The target was an FlxA-like protein from Oxalobacteraceae, and the sequence used may represent a single domain of it. The binding site was a largely helical surface, where a small hydrophobic patch lay among charged and polar side chains.

Target sequence: MVSSVLSGSARRMELSVSAQDQISMILKSIKGLRKKVVLLQKQLMEETDPQARVLLSKQIQDLQNTIALLERQIAQIEEAERRRAQMRQQAQLDMAAEHKRREQ

The binder was a nanobody of 125 residues, starting from this sequence: EVQLLESGGGLVQPGGSLRLSCAASGRTFSIDAMGWFRQAPGKGREFVATIRWSDGSTYYGDSVKGRFTISRDNSKNTAYLQMNSLRAEDTAVYYCAASTIMTSSYPLEEAYDYWGQGTQVTVSS

Modelled complex:
Amino acid sequence: MVSSVLSGSARRMELSVSAQDQISMILKSIKGLRKKVVLLQKQLMEETDPQARVLLSKQIQDLQNTIALLERQIAQIEEAERRRAQMRQQAQLDMAAEHKRREQ
Amino acid sequence: EVQLLESGGGLVQPGGSLRLSCAASGRTFSIDAMGWFRQAPGKGREFVATIRWSDGSTYYGDSVKGRFTISRDNSKNTAYLQMNSLRAEDTAVYYCAASTIMTSSYPLEEAYDYWGQGTQVTVSS
């Protein structure tokens, strides 16, 4: 449930519905990948065959690289939303300042 | 691989106070944030509060801002939720949650990958 009840932070309230949906979907993917990493790490701790250990280590690294990419995608969405919110706030401030000048 | 142990729930009168605790164990070095969600009967989970582990920044839901305070103990991997001026509408199961994902979207449930079992808070006369 990603919704308008996201009122815990002024910055987080500025996420559009589309951005919230995108971030939520990516977060679900990351959680799935992290569960796989944990399982493979447990297998690696018990594995004694050198060739099998190399394969497990590569699989873990590949998943960790994918997770890092997905985290970067979230950060890019969050930054874009922050910039959009800053532009709206600046426009509101500019309009208020213009209104005060006209009242003089 | 992170386990969360919640405590501090109970029955309290309107206007009263409670303090919830959530202790993390396991791979706690990976924790980015810890917080609480709550679920009243028949409703979805609602964001309550989160504290970011790296810098202590705090985030609150509108319905609890000014009444609840989230804090942490750096040495115990424990977060605390001080709940003051409790109201009947605060009655819910409170779930501790931990995030190990690199995100600042803390009000989203999906940001949290570890959850406690929940503790009941009942505010009743």

All structures were computed, and every gain or loss in binding was likewise a prediction, not a measurement. Residue numbers run sequentially along each chain and follow no antibody scheme.

The starting nanobody engaged the target through CDR3, its third antigen-binding loop. Binder I101, T103 and L108 covered a patch formed by target I23, L27 and I30, while binder E110 lay against target S24, L27 and K28. The loop's backbone hydrogen-bonded to target K31, R34 and E71, and its serines S104 and S105 bonded to target E78. Each step edited the best design so far, called the parent sequence.

## Step 1: L108S/D113N

L108S/D113N was predicted to be strongly deleterious. Binder L108 had rested against target I23, while D113, also in CDR3, only grazed target K31 and R34. The variant could not be placed reliably on the target, so its contacts were unknown. Serine offers much less hydrophobic surface than leucine, and asparagine removed a negative charge near basic residues. Either loss could have mattered.

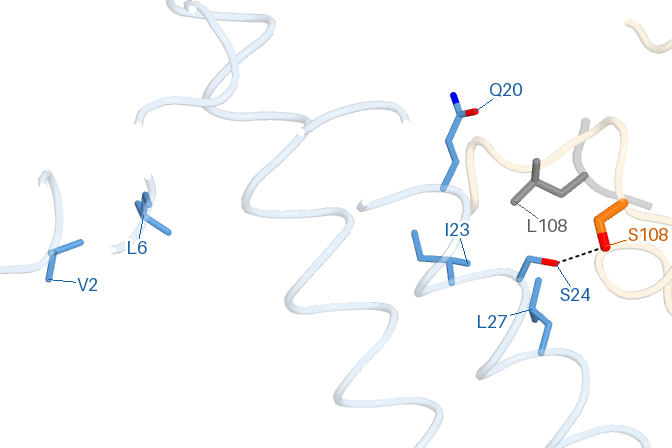
L108S near target Q20, I23, S24 and L27, with the old side chain in gray, the new one in orange and target residues in blue. Dashes in these pictures mark polar contacts in a single prediction; the discussion ignores those that don't recur across predictions.

## Step 2: I101N/L108Y/Y112R

The prediction for I101N/L108Y/Y112R was deleterious. Binder I101 had nestled against target L27, I30 and K31, and the backbone of binder Y112 had hydrogen-bonded to that lysine. No dependable arrangement emerged afterwards. Asparagine may have fitted the patch poorly, or tyrosine at 108 may have crowded target I23, but the edits could not be judged separately.

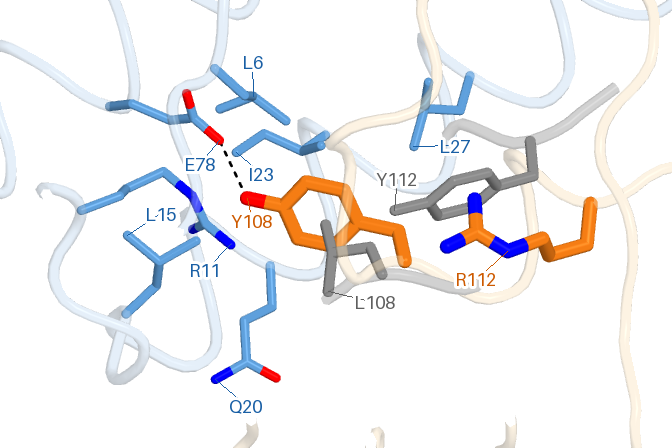
L108Y and Y112R, shown with target L15, Q20, I23 and L27.

## Step 3: E109Y/E110Y

E109Y/E110Y was expected to be highly deleterious. Binder E109 had only brushed target K31, whereas binder E110 lay along target S24, L27 and K28 and bonded to K31 through its backbone. The variant's position was uncertain. Glutamates plausibly suited this lysine-bearing stretch of helix, and the tyrosines both removed their charge and added bulk.

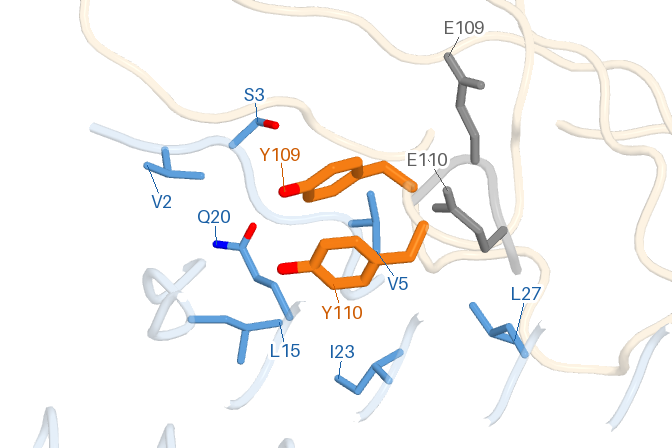
E109Y and E110Y, with target L15, Q20, I23 and L27.

## Step 4: T100F/S104K/Y106F

A large deleterious effect was predicted for T100F/S104K/Y106F. The backbone of binder T100 had bonded to target R34, and binder S104 had used both backbone and hydroxyl to reach target R12 and E78. Binder Y106 had no regular partner. Disturbing the serine's bonds was one possible cause, but there was no trustworthy model of the new complex to confirm it.

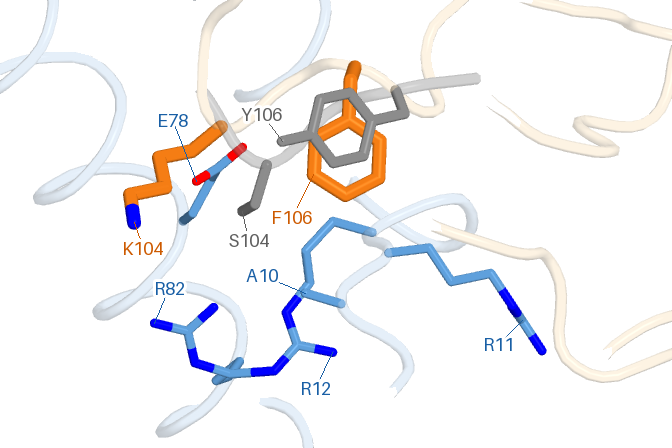
S104K and Y106F, with target R11, R12, E78 and R82.

## Step 5: Y59F/S104T/S105N

Y59F/S104T/S105N also came out as strongly deleterious in the prediction. Binder Y59, in CDR2, had scarcely reached target R11, while both CDR3 serines hydrogen-bonded to target E78. The variant found no clear placement. Threonine and asparagine can form hydrogen bonds too, but such bonds depend on distance and angle, so even these conservative edits may have spoiled the fit.

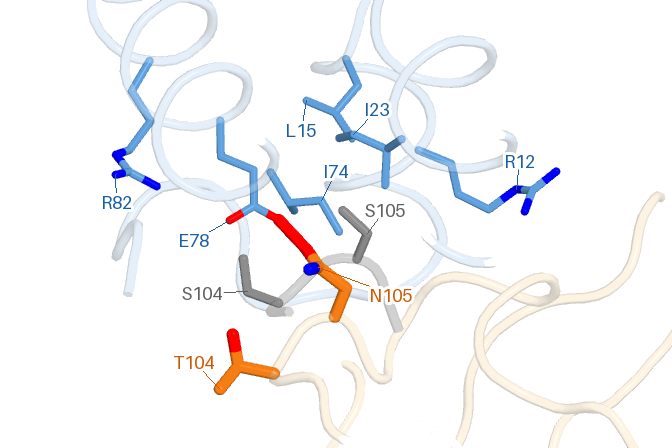
S104T and S105N, with target R12, I74, E78 and R82.

## Step 6: S104P/Y106V

S104P/Y106V was predicted to be severely deleterious. Of the two binder residues, only S104 had made steady contacts, and the new interface remained unresolved. Proline lacks both a hydroxyl and a backbone NH, so it probably could not reproduce the serine's bonds to target E78. Valine at 106 might also have altered the loop's shape.

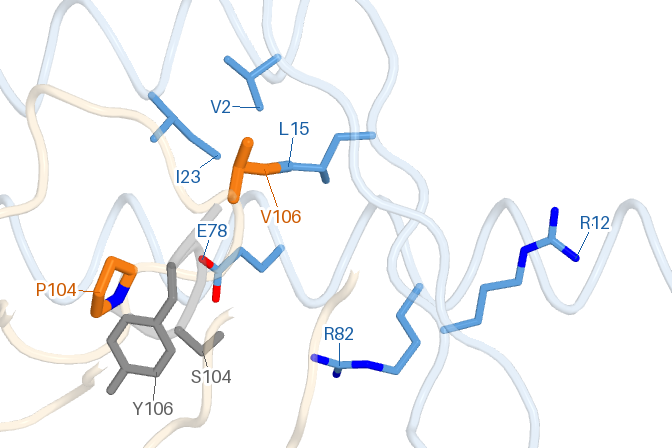
S104P and Y106V, with target R12, L15, E78 and R82.

## Step 7: R27P/S104G/D113S

For R27P/S104G/D113S, the computed effect was again strongly deleterious. Binder R27, in CDR1, had no lasting contact and D113 only marginal ones, leaving S104 as the best-connected residue edited. Glycine removed its hydroxyl and may have loosened the loop. With the variant's orientation in doubt, however, neither of the other edits could be cleared.

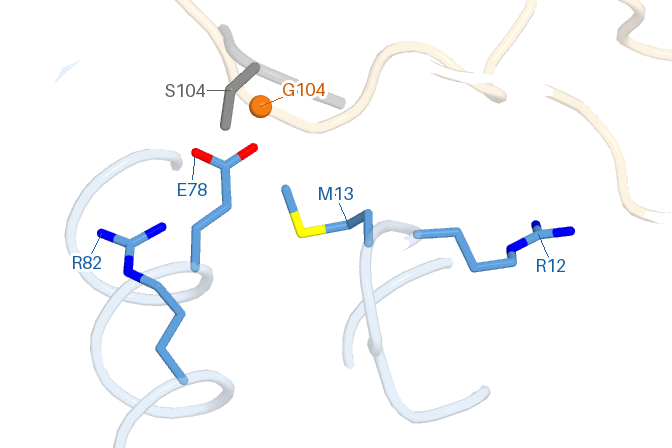
S104G, with target R12, M13, E78 and R82.

## Step 8: P107H

P107H was predicted to be beneficial and was carried into the parent sequence. The CDR3 proline had only skimmed target R12. Histidine lay against target R12 and L15 and formed a hydrogen bond to target Q20, and the nanobody shifted on the site.

As a lone edit, P107H earned the credit. Its polar ring probably helped by reaching a partner that proline could not bond to, although freeing the backbone from proline's constraint may also have contributed.

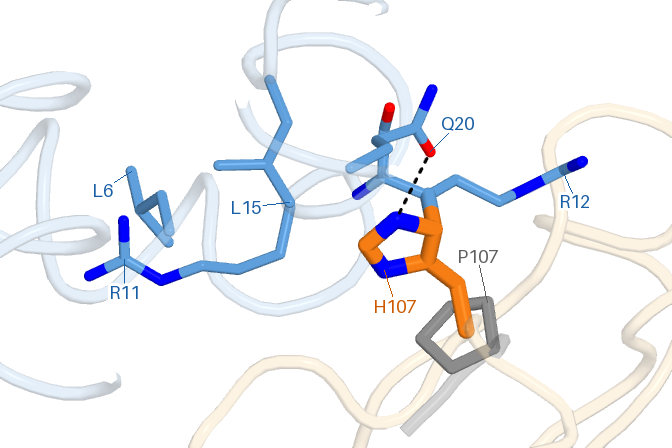
P107H, with target R12, L15 and Q20.

## Step 9: T100L/I101T/S104R

T100L/I101T/S104R had a beneficial predicted effect, and all three edits joined the parent sequence. Binder L100 kept the backbone bond to target R34 and replaced threonine's side-chain bond with packing against that arginine. Binder T101 now supplied a hydrogen bond to R34, stayed against target L27 and touched target E71, giving up isoleucine's contacts with target I30 and K31.

There were apparent costs. Binder R104 kept the backbone bond to target E78 but lost the hydroxyl's bond and brought a positive charge near target R82. Binder M102 also lost its contacts with target E71. A better fit around R34 may have outweighed these losses, though no edit was isolated. Serine at 104 was evidently dispensable in this setting.

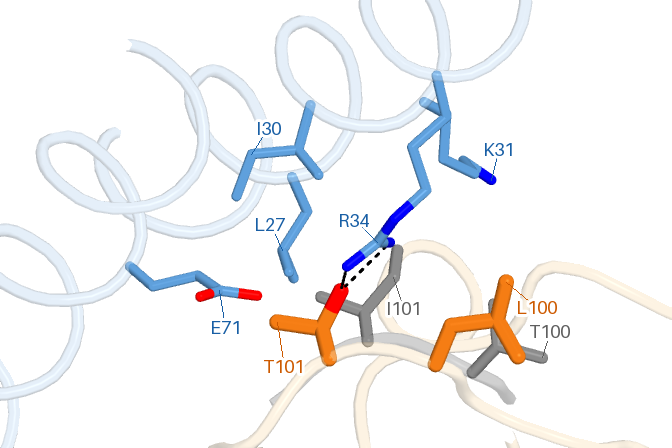
T100L and I101T, with target L27, I30, K31, R34 and E71.

## Step 10: S105R

S105R was predicted to be strongly deleterious. Binder S105 had held target E78 through both backbone and hydroxyl, and the arginine variant had no well-defined binding mode. Losing those bonds without a settled replacement may explain the result. A nearby opposite charge was not enough to make arginine favorable in this sequence.

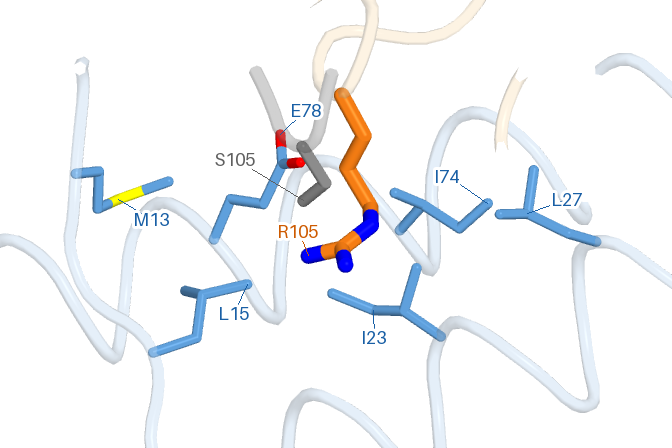
S105R, with target I23, L27, I74 and E78.

## Step 11: D113E

D113E was essentially neutral in the prediction and was not kept. By this stage binder D113 formed a salt bridge with target R34. Glutamate preserved it and added packing against target K31 and R34, to no clear advantage. This suggested that charge mattered more here than side-chain length.

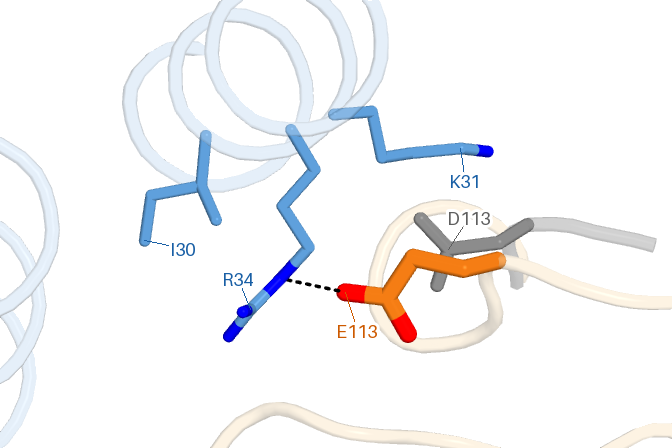
D113E, with target I30, K31 and R34.

## Step 12: R27Y/Y112R

R27Y/Y112R was computed to be highly deleterious. Binder R27 had made only glancing contact with target Q41, and binder Y112 had bonded to target K31 through its backbone. The new contacts could not be established. Arginine could in principle make the same backbone bond, so the tyrosine ring may have helped support the loop, though the CDR1 edit could also have been responsible.

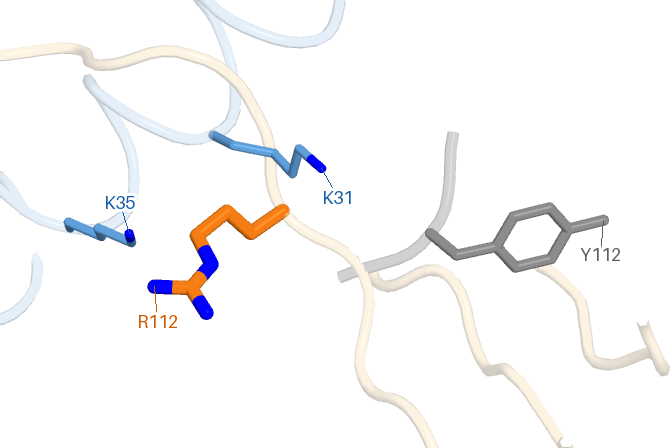
Y112R with target K31 and K35, the variant superimposed on the parent's pose.

## Step 13: R104F/S105R

The predicted effect of R104F/S105R was strongly deleterious. Both binder positions had hydrogen-bonded to target E78, and no convincing complex remained after the edits. Phenylalanine removed the positive charge near target R82, but any relief from repulsion failed to rescue S105R.

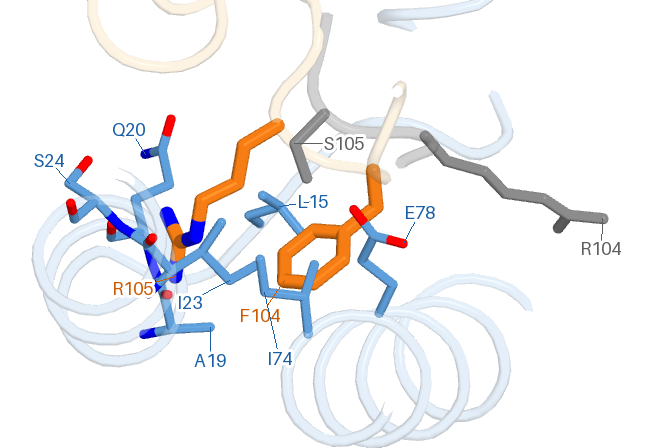
R104F and S105R overlaid on the parent's pose, with target Q20, I23, I74 and E78.

## Step 14: D113G

D113G was predicted to be sharply deleterious. The salt bridge to target R34 disappeared, leaving glycine in only faint contact with target K31. Together with the neutral glutamate edit, this pointed to a need for negative charge at binder position 113, although glycine's flexibility may have added to the cost.

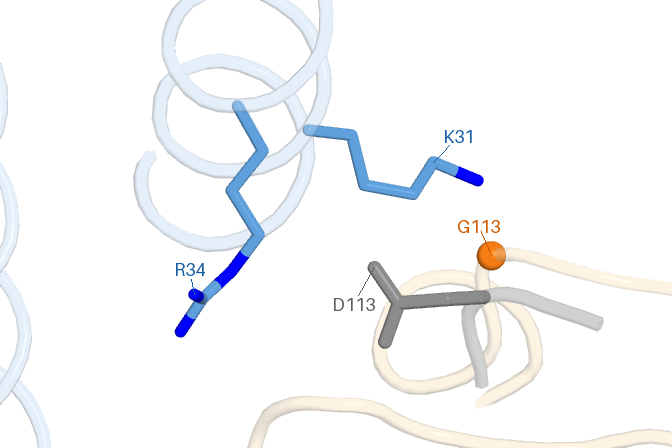
D113G, with target K31 and R34.

## Step 15: T101I/E109P

T101I/E109P carried a large deleterious effect in the prediction. Binder T101 had touched target L27 and E71 and bonded to R34, while binder E109 lay at the fringe near target K31. The variant could not be positioned with confidence. Isoleucine had served in the starting design, but beside L100 it left neither side chain able to hydrogen-bond to target R34. Proline at 109 could equally have distorted the loop.

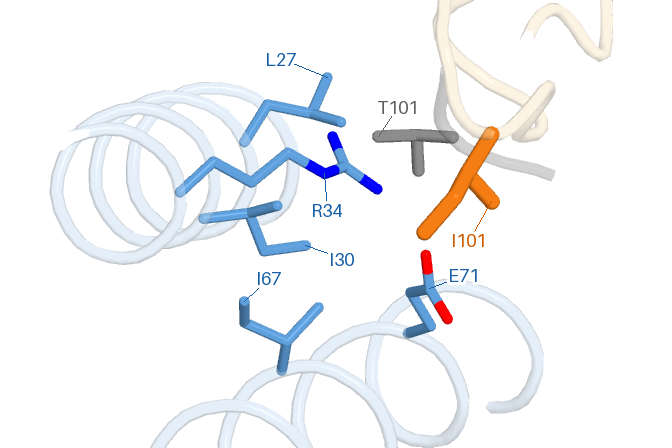
T101I placed on the parent's pose, with target L27, I30, R34 and E71.

## Step 16: L100Q/T101V/H107G

L100Q/T101V/H107G was expected to be strongly deleterious. Binder L100 and T101 had engaged target R34, and binder H107 had bonded to target Q20. What replaced these contacts was unclear. Valine matches threonine's shape without its hydroxyl, and glycine removed the histidine ring, so the loop may have weakened at both ends of the site.

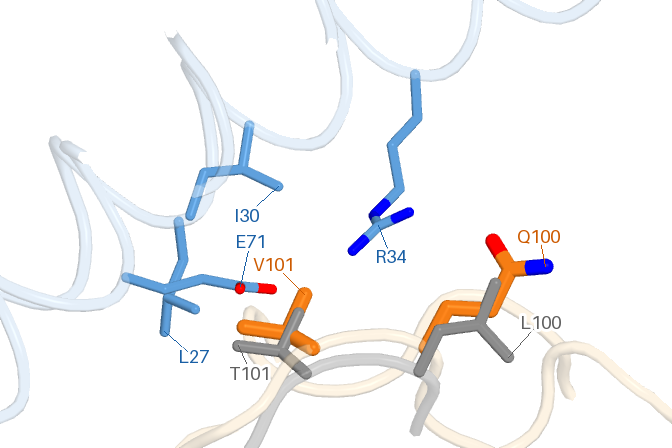
L100Q and T101V, with target L27, I30, R34 and E71.

## Step 17: T101L/L108M/Y112Q

For T101L/L108M/Y112Q, the prediction was severely deleterious. In the parent, T101 bonded to target R34, L108 covered target I23 and L27, and the Y112 backbone bonded to target K31. The variant gave no reliable geometry. As in the previous two steps, the hydroxyl at 101 was lost, a suggestive pattern, but each time other edits accompanied it.

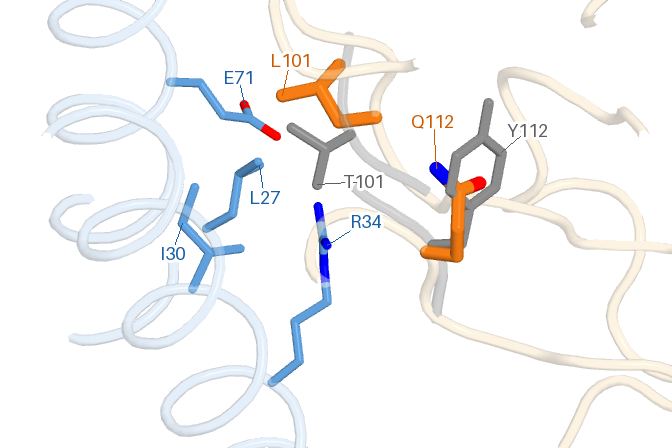
T101L and Y112Q laid over the parent's pose, with target L27, I30, R34 and E71.

## Step 18: D32K/S105R

D32K/S105R was predicted to be beneficial, and both edits were kept. Binder R105 gave up serine's bonds to target E78. Instead it lay along target Q20 and I23, hydrogen-bonded to Q20 and formed a salt bridge with target E81, using both its long stem and its charged tip. Elsewhere, binder E1 gained a salt bridge to target K42, binder L108 met target Q20, and binder T101 left target E71.

S105R alone had been strongly deleterious in predictions on this same parent sequence, so D32K made the difference between the two variants. Yet binder position 32, in CDR1, had no steady target contact before or after, and the contacts did not explain its role. An indirect effect on loop shape or overall charge was possible. D32K was never tested alone, so the gain belonged to the pair.

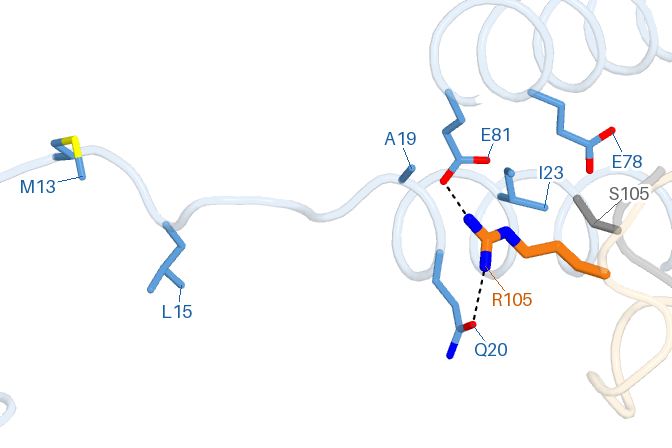
S105R, with target Q20, I23, E78 and E81.

## The final design

The best design came from step 18 and carried D32K/T100L/I101T/S104R/S105R/P107H. Together these edits were predicted to be strongly beneficial relative to the start, and the interface was modelled with confidence.

Final sequence: EVQLLESGGGLVQPGGSLRLSCAASGRTFSIKAMGWFRQAPGKGREFVATIRWSDGSTYYGDSVKGRFTISRDNSKNTAYLQMNSLRAEDTAVYYCAASLTMTRRYHLEEAYDYWGQGTQVTVSS

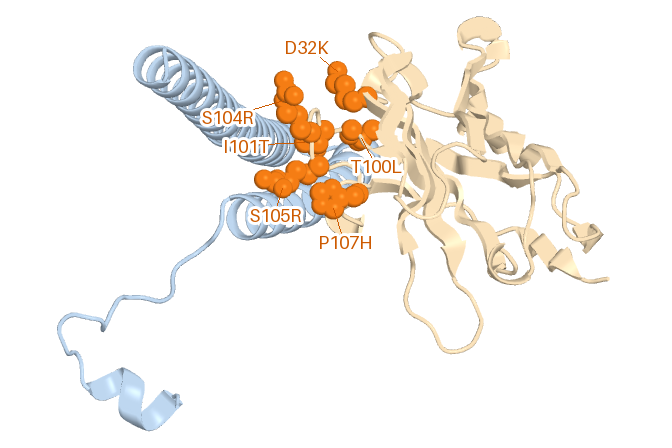
The whole final complex, with the target in pale blue, the binder in pale orange and side chains that differ from the start as orange spheres.

## What the predictions favored

The predictions favored a CDR3 that covered target I23 and L27 and secured the polar residues around them. At target R34, this meant hydrophobic L100, a small hydroxyl-bearing T101 and an acidic residue at binder position 113, where aspartate and glutamate both served. At target Q20, it meant a hydrogen-bonding histidine at binder position 107. Single edits supported the choices at 107 and 113 most directly.

Target E78 was held by the hydroxyl of binder T103 and the backbone of R104. Binder R105 reached target E81, but was favored only alongside binder K32. Binder L108 and E110 lay along the target helix from Q20 to K28, the Y112 backbone held target K31, and framework E1 paired with target K42.

The predictions argued against removing the acid at binder position 113 or introducing R105 alone. More tentatively, since the edits came in groups, they disfavored dropping the hydroxyl at 101 once L100 was present, replacing L108, E110 or Y112, and adding prolines to the binding loop.